# Side-chain swaps in a nanobody against a UPF0225 protein

The nanobody covers a surface of strands and neighboring loops on UPF0225 protein SAMN06296378_1899 from Salinibacterium xinjiangense, where aromatic side chains lie among polar and charged ones. All structures and binding effects described here come from computation, and none has been measured.

Target sequence, possibly one domain of the protein: MKERARELKAFVGDEAARCPCRSGLRYGECCKPLHAGTSPAPTAERLMRSRFSAFATDDARYLLATWHSSTRPAGLTLDGTLRWTRLEILSRSRGGMLDNEGTVEFVAHFHSPDGRGSQRENSRFIRESGAWSYLDGVVE

Starting nanobody sequence: QVQLVESGGGLVQPGRSLRLSCAASGYDLSRSQTAWYRQAPGKQRELVASITRDGSTNYADSVKGRFTISRDNGKNTVYLQMNSLKPEDTAVYYCNVEAGMYWGQGTQVTVSS

A model of the two together, with the target as the first chain:
């Protein structure tokens, strides 16, 4: 296999900017600690928001690290032309601080070279050894 | 809206072949990595094959040499050619496009004598 070193663009995020996950907090006070690995996500929803921020900041490393090993792809190259603009949480099932599994249904909105688009998914999450991981999505 | 529609599943005898299709609308598959997953009854979904933006492919050990993933950018479709099917290949097969984590609804493949 020809190794094509994906140019890892380190996210040079403005810690003072509003977090892409739309929590209302600044990035440095919201998703950055999760992205930096200094604290784990306490709930499935919190993990979902941090993964959306990682999509918005082109952070494939974080997405792979928080992907459950049973479903994790060997590698991940994100579409750098997408600009993720909004995350709407529609519903949740379990996924709290006392749970070991949960789901989060959402719509994520983006702009692309072809115009505006969106993604709706009901994502499944599993907690093992105190850490939440993304498992997969269900589409109706 | 982005949609992925899998098709091509069915009931087949061991040793036969099927070709699955994942047709996308609302998103250009050439921009992202696409993967096929499968989920057998009572099991977790597992990665079967993937194709990167530049066309590199990866396969689960259980399907190497039997399955081939490919992409037709003109039809905005990714295929999974499944040869020499075995009963253990019985599963719902899902398409996933990793830019934005899009999933399809799945197509059933049943391999049984």
């Amino acid at each position: 296999m020809k190794e094509r070193a994906r140019e890892l663009k380190a996210f040079v995020g403005d810690e003072a900017a509003r977090c892409p996950c739309r929590s209302g907090l600044r990035y440095g006070e919201c998703c950055k600690p999760l992205h930096a690995g200094t604290s784990p996500a306490p709930t499935a929803e919190r993990l979902m928001r941090s993964r959306f921020s990682a999509f918005a900041t082109d952070d494939a490393r974080y997405l792979l690290a928080t992907w459950h090993s049973s479903t994790r792809p060997a590698g991940l190259t994100l579409d750098g032309t997408l600009r993720w603009t909004r995350l709407e949480i529609l519903s949740r099932s379990r996924g709290g601080m006392l749970d070991n599994e949960g789901t989060v249904e959402f719509v994520a909105h983006f702009h692309s070279p072809d115009g505006r688009g969106s993604q709706r998914e009901n994502s499944r999450f599993i907690r093992e050894s105190g850490a939440w991981s993304y498992l997969d999505g269900v589409v109706e | 809206q982005v949609q992925l529609v899998e098709s091509g599943g069915g009931l087949v005898q061991p040793g036969r072949s099927l070709r699955l299709s994942c047709a996308a609308s609302g998103y250009d598959l050439s921009r992202s990595q696409t993967a096929w997953y499968r989920q057998a009854p009572g099991k977790q979904r597992e990665l079967v094959a993937s194709i990167t933006r530049d066309g590199s492919t990866n396969y689960a050990d259980s399907v190497k040499g039997r399955f081939t993933i490919s992409r037709d950018n003109g039809k905005n479709t990714v295929y999974l050619q499944m040869n020499s099917l075995k009963p253990e290949d019985t599963a719902v097969y899902y398409c996933n496009v990793e830019a934005g984590m899009y999933w399809g609804q799945g197509t059933q493949v049943t391999v049984s004598s």

Numbering runs sequentially along each chain and follows no antibody scheme. Every swap is in the nanobody, and each mutant is built on and compared with the reference, the best design up to that point.

## 1. Tyr102Lys

Tyr102, in CDR3, rests against the target's Phe110 and Gln119. With lysine there, predicted affinity is higher, and the mutant becomes the reference. Lys102 hydrogen-bonds to the backbone of target Arg120, and the nanobody's Val2 gains contact with target Gln119. A long, flexible side chain with a donor at its tip probably reaches this backbone more easily than a rigid ring.

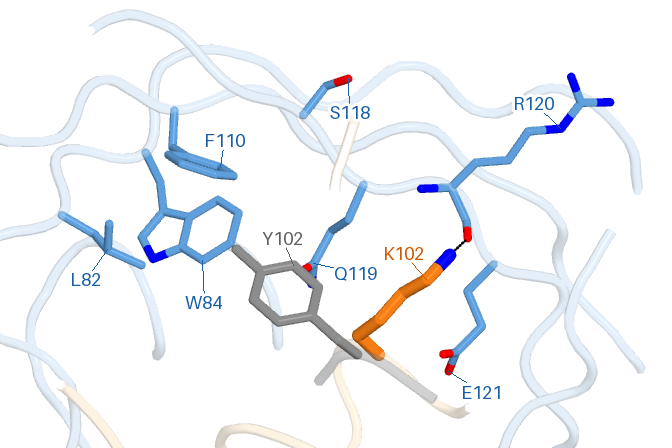
Tyr102Lys near target Phe110, Gln119 and Arg120, with the old side chain gray, the new one orange and target residues blue. Here and below, any dashes link polar atoms that lie close in one sampled model; the text counts only contacts that most of the models share.

## 2. Arg53Tyr

In CDR2, Arg53 only grazes the target loop from Thr77 to Gly80. The mutant underperforms in silico and is set aside. Tyr53 lies against target Thr77, and the nanobody's Met101 reaches target Trp84, but these gains may not make up for losing a positive charge near the loop's Asp79.

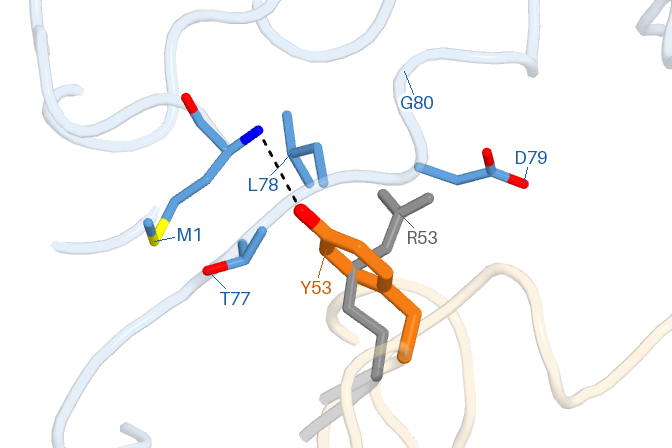
Arg53Tyr beside target Thr77, Leu78, Asp79 and Gly80.

## 3. Glu98Pro

Glu98 of CDR3 holds its negative charge close to that of target Asp79. The swap is computed to be strongly unfavorable and is dropped. The nanobody adopts a different pose, with Pro98 against target Glu121, Gly137 and Val139. Proline removes the repulsion, but its constrained backbone probably distorts CDR3.

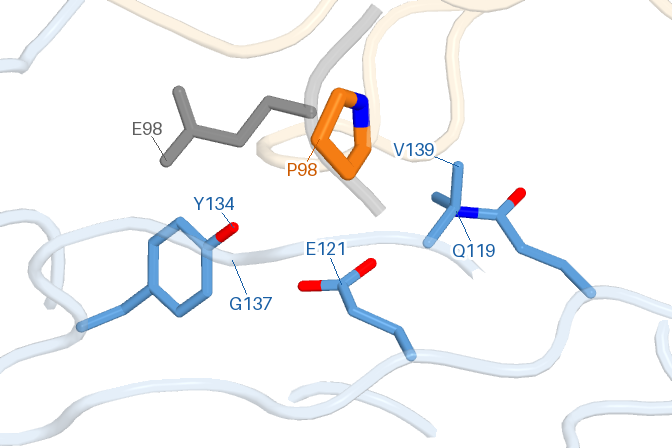
Glu98Pro in superposed nanobodies, with target Glu121, Gly137 and Val139.

## 4. Glu98Met

The same glutamate, still close to target Asp79, now becomes methionine. This mutant is more likely to bind, by the model, and takes over as the reference. Met98 packs against the target's Trp84 and Phe110, and nearby nanobody Met101 also meets Trp84. Methionine plausibly relieves the repulsion while fitting the aromatic patch, without proline's backbone constraint.

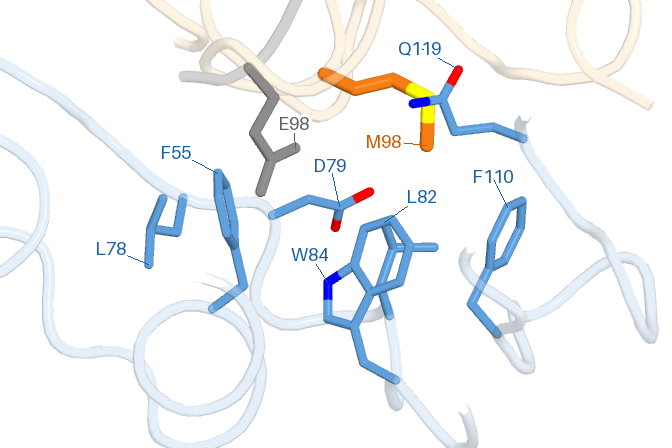
Glu98Met with target Asp79, Trp84 and Phe110.

## 5. Ser32Tyr

Ser32 is a small CDR1 residue touching target Asp79. Predicted affinity is much lower with tyrosine, so serine stays. Tyr32 contacts target Asp79 and Leu82, but the nanobody's Tyr27 loses its hold on Asp79, and its Val2 loses a backbone hydrogen bond to target Ser118. The ring may be too bulky to fit without displacing these neighbors.

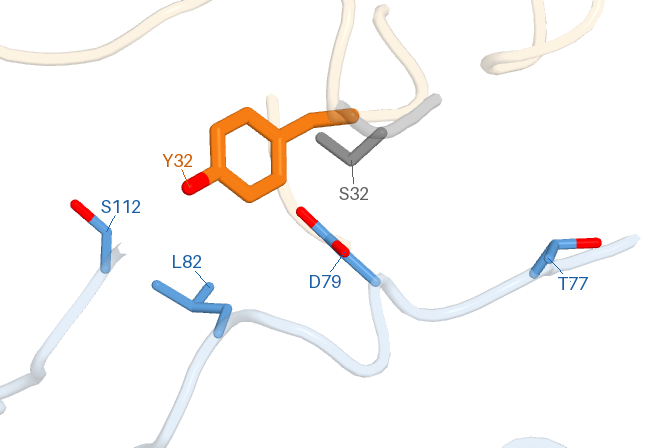
Ser32Tyr near target Asp79 and Leu82.

## 6. Arg31Ala

Arg31, also in CDR1, lies along target Asp79 and Pro113 and forms a salt bridge with Asp114. By the model, the mutant is far less likely to bind, and it is discarded. The pose shifts, Ala31 merely brushes target Thr71, and the nanobody's Lys102 loses its bond to target Arg120. A large side chain reaching Pro113 and Asp114 appears to help hold the nanobody in place.

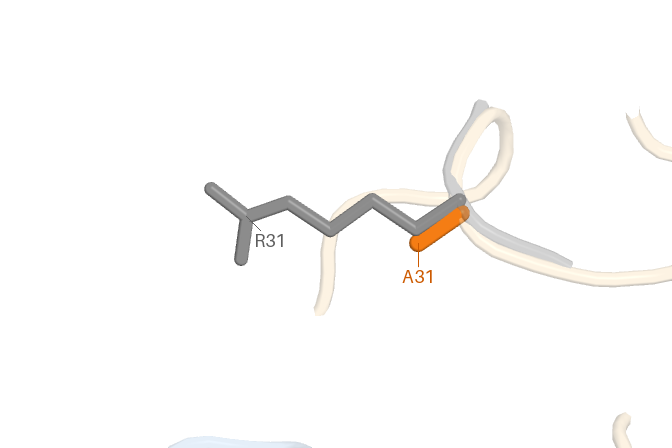
Arg31Ala in superposed nanobodies, with no target residue close enough to be drawn.

## 7. Asp28Thr + Arg31Tyr + Thr34Gln

Of these CDR1 residues, Asp28 and Thr34 have no steady target contact in the reference, while Arg31 touches target Asp79 and Pro113 and pairs with Asp114. The combination outperforms in silico and becomes the reference.

Tyr31 spreads across target Thr81, Leu82, Ser112, Pro113 and Asp114. Both it and Thr28 hydrogen-bond to Asp114, whereas Gln34 makes no lasting contact. Elsewhere, nanobody Arg53 gains a salt bridge with target Asp79, and nanobody Tyr27 trades Asp79 for Phe110. Broader packing and one less acid near Asp114 could both help, but no single swap can be credited.

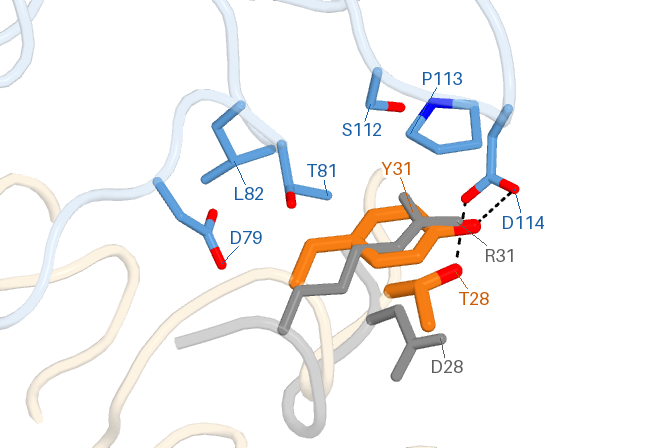
Arg31Tyr and Asp28Thr with target Thr81, Leu82, Ser112, Pro113 and Asp114.

## 8. Tyr27Asp

Tyr27 of CDR1 now sits against the target's Leu82 and Phe110. Aspartate is computed to be unfavorable and is not kept. Asp27 gives up this packing and brings a like charge near target Asp114, while the nanobody's Thr28 exchanges its hydrogen bond to Asp114 for contact with target Phe110. Lost nonpolar contact and added repulsion probably both contribute.

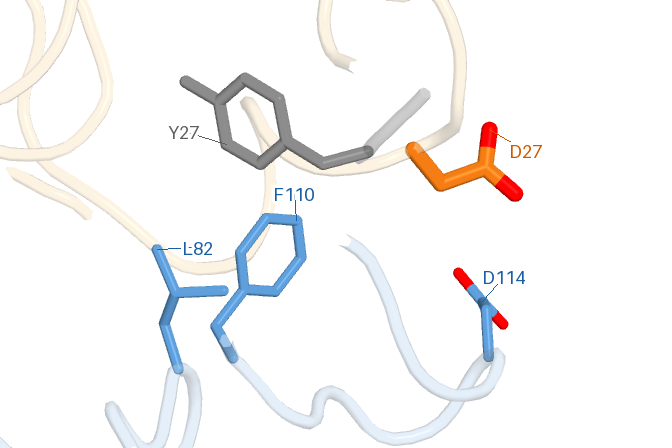
Tyr27Asp near target Leu82, Phe110 and Asp114.

## 9. Tyr27Trp

Tryptophan replaces the same tyrosine over target Leu82 and Phe110. Predicted affinity is lower, and the reference stands. Trp27 keeps both partners, but nanobody Tyr31 no longer packs on target Leu82, nor nanobody Arg53 on target Asp79. The larger ring may crowd its surroundings, at a cost that a new backbone hydrogen bond from nanobody Trp103 to target Glu121 does not offset.

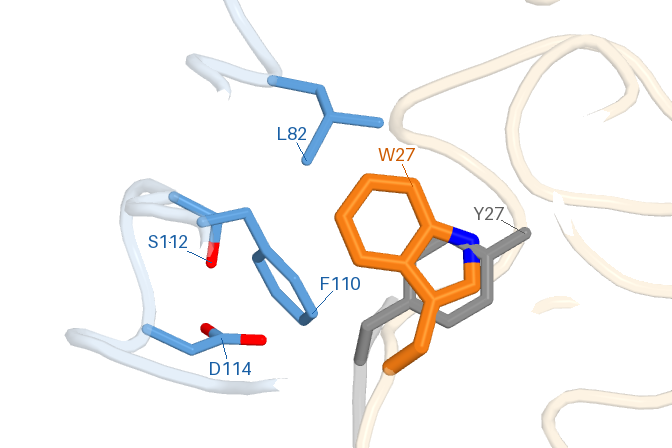
Tyr27Trp beside target Leu82 and Phe110.

## 10. Tyr31Arg + Met98Leu + Met101Arg

Tyr31 covers target Thr81, Leu82 and Ser112 through Asp114, and Met98 touches target Leu82, Trp84, Phe110 and Gln119. Met101, in CDR3, nestles among target Phe55, Trp84 and Phe106, its backbone bonded to Gln119. The mutant underperforms severely in silico and is rejected. It has no reliable pose, so contacts cannot explain the result. Placing a charge among the aromatic rings at position 101 could be costly, though the swaps cannot be separated.

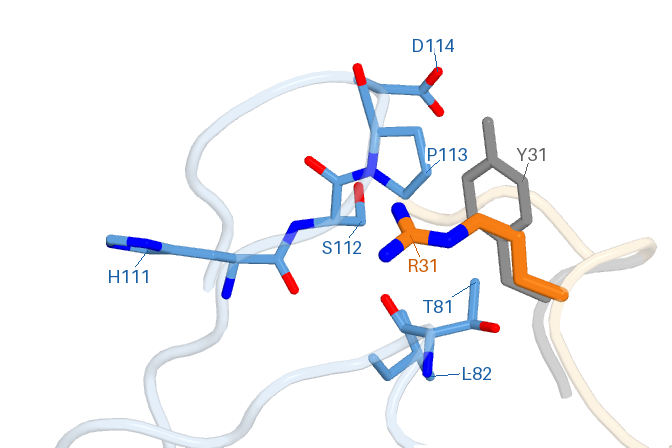
Tyr31Arg, with the mutant laid onto the reference pose, near target Leu82, Pro113 and Asp114.

## 11. Lys102Ile

Lys102 lies along target Gln119 and hydrogen-bonds to the Arg120 backbone. The isoleucine mutant is much less likely to bind, by the model, so lysine remains. Ile102 still touches Gln119, but its side chain cannot donate a hydrogen bond. Nanobody Val2 also loses target Gln119, and nanobody Tyr31 loses target Thr81 and Leu82, suggesting that position 102 influences how the wider interface sits.

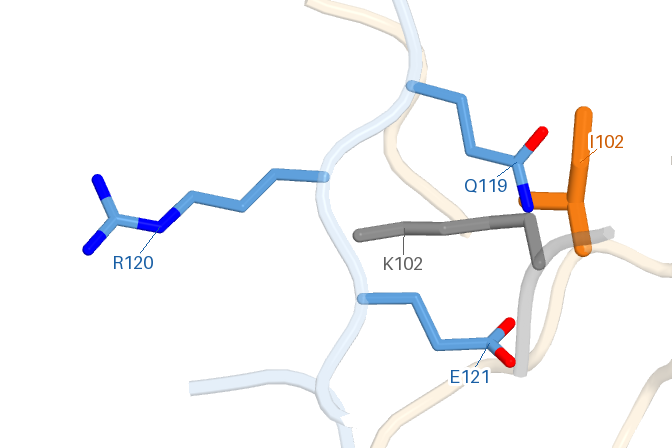
Lys102Ile with target Gln119, Arg120 and Glu121.

## 12. Tyr31Asn + Gln33Asn + Met101Thr

Tyr31 spans the target loops around Leu82 and Pro113, and Met101 contacts target Phe55, Trp84 and Phe106. Gln33, in CDR1, touches target Leu76 and hydrogen-bonds to the backbones of Gly75 and Thr77. Predicted affinity is far lower, and none of the swaps is carried forward.

Asn31 packs only on target Asp79, and Asn33 scarcely reaches Gly75 and Thr77. Thr101 keeps target Phe55 and the backbone bond to Gln119 but loses Trp84 and Phe106. The salt bridge between nanobody Arg53 and target Asp79 also disappears. Shorter side chains seem to leave the site underfilled, although the share of each is unknown.

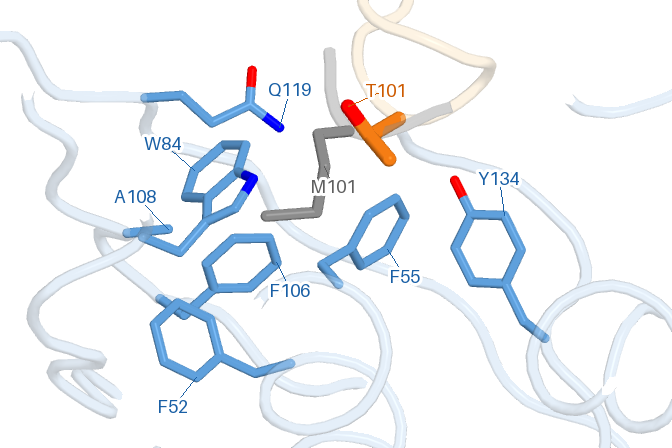
Met101Thr among target Phe55, Trp84, Phe106 and Gln119.

## 13. Thr28Gln

Thr28 hydrogen-bonds to target Asp114. With glutamine, predicted affinity is about the same, and the reference is retained. Gln28 makes only faint contact with Asp114, which suggests that the threonine's bond contributes little.

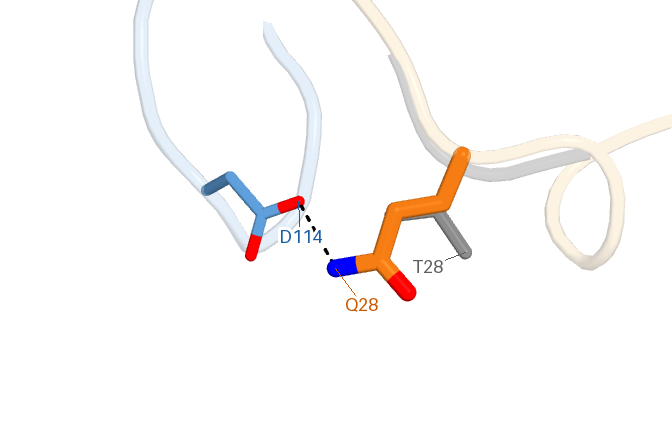
Thr28Gln beside target Asp114.

## 14. Thr28Arg

Arginine takes the place of the same threonine, with its bond to target Asp114. The swap is computed to be roughly neutral, and Thr28 stays. Arg28 packs on Asp114 and forms a salt bridge with it, and nanobody Trp103 gains a backbone bond to target Glu121. The charge pair may be worth little more than the cost of desolvating and ordering a long side chain.

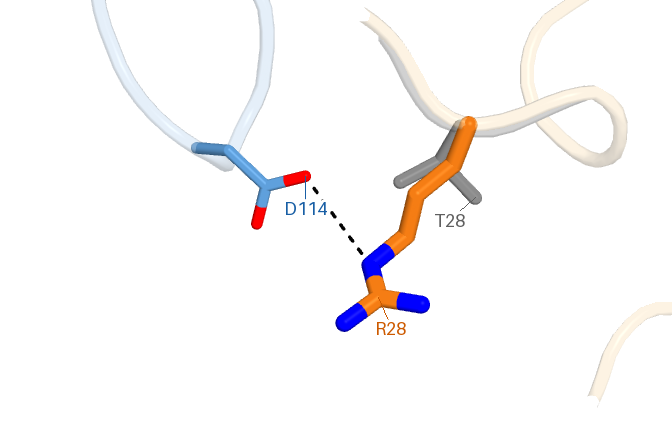
Thr28Arg beside target Asp114.

## 15. Lys102Leu

Leucine replaces Lys102, which touches target Gln119 and bonds to the Arg120 backbone. This mutant underperforms by a wide margin in silico and is not adopted. Leu102 keeps only the Gln119 contact. Despite some gains elsewhere, nanobody Val2, Tyr27 and Tyr31 lose target Gln119, Phe110 and Thr81, respectively. Since leucine fares like isoleucine, the loss of lysine's reach and charged tip is a likelier cause than the position of the branch.

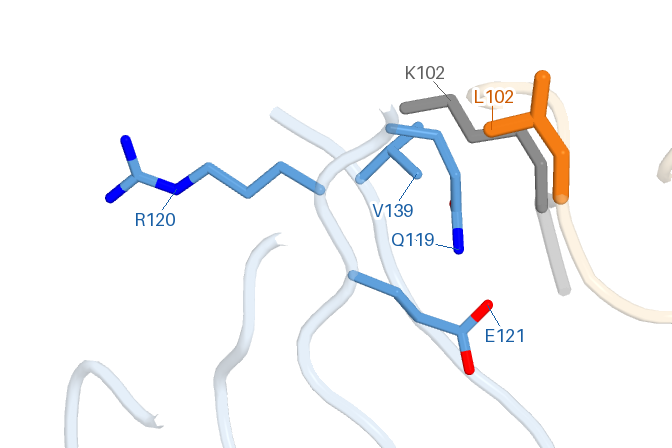
Lys102Leu with target Gln119, Arg120 and Glu121.

## The resulting design and what the target favors

The best design is mutant 7, which carries Asp28Thr + Arg31Tyr + Thr34Gln + Glu98Met + Tyr102Lys. Its predicted affinity is far higher than that of the starting nanobody, and its interface is modelled with confidence.

Final sequence: QVQLVESGGGLVQPGRSLRLSCAASGYTLSYSQQAWYRQAPGKQRELVASITRDGSTNYADSVKGRFTISRDNGKNTVYLQMNSLKPEDTAVYYCNVMAGMKWGQGTQVTVSS

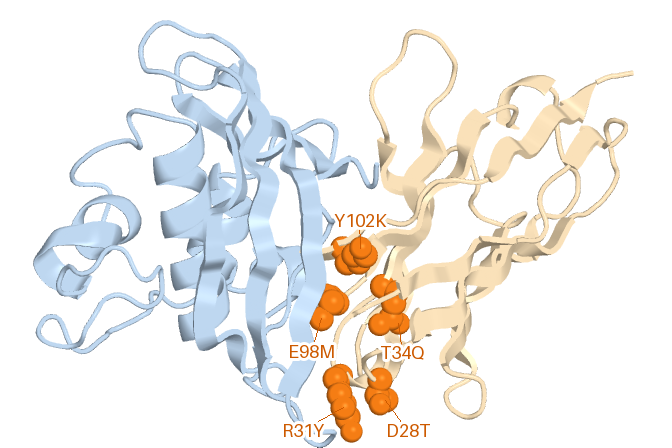
The whole final complex, with the target pale blue, the nanobody pale orange and side chains that differ from the start shown as orange spheres.

The predictions favor flexible, nonpolar side chains on the target's aromatic patch: Met98 against Trp84 and Phe110, and Met101 against Phe55, Trp84 and Phe106, though position 101 is never varied alone. Next to this patch, they prefer Lys102, which reaches the target's Arg120 backbone, over tyrosine, isoleucine or leucine.

In CDR1, the predictions favor tyrosine at 27 over target Leu82 and Phe110, a small residue at 32, and a large hydrogen-bond donor at 31 for target Pro113 and Asp114. Position 28 accepts threonine, glutamine or arginine about equally. In CDR2, arginine suits position 53, near target Asp79. Framework residues Val2, Tyr37, Arg45 and Trp103 contact the target in both the starting and final designs but remain untested.

The predictions argue against acidic side chains near target Asp79 or Asp114, proline at 98, bulky rings at 32 or 53, tryptophan at 27, alanine at 31 and purely nonpolar residues at 102.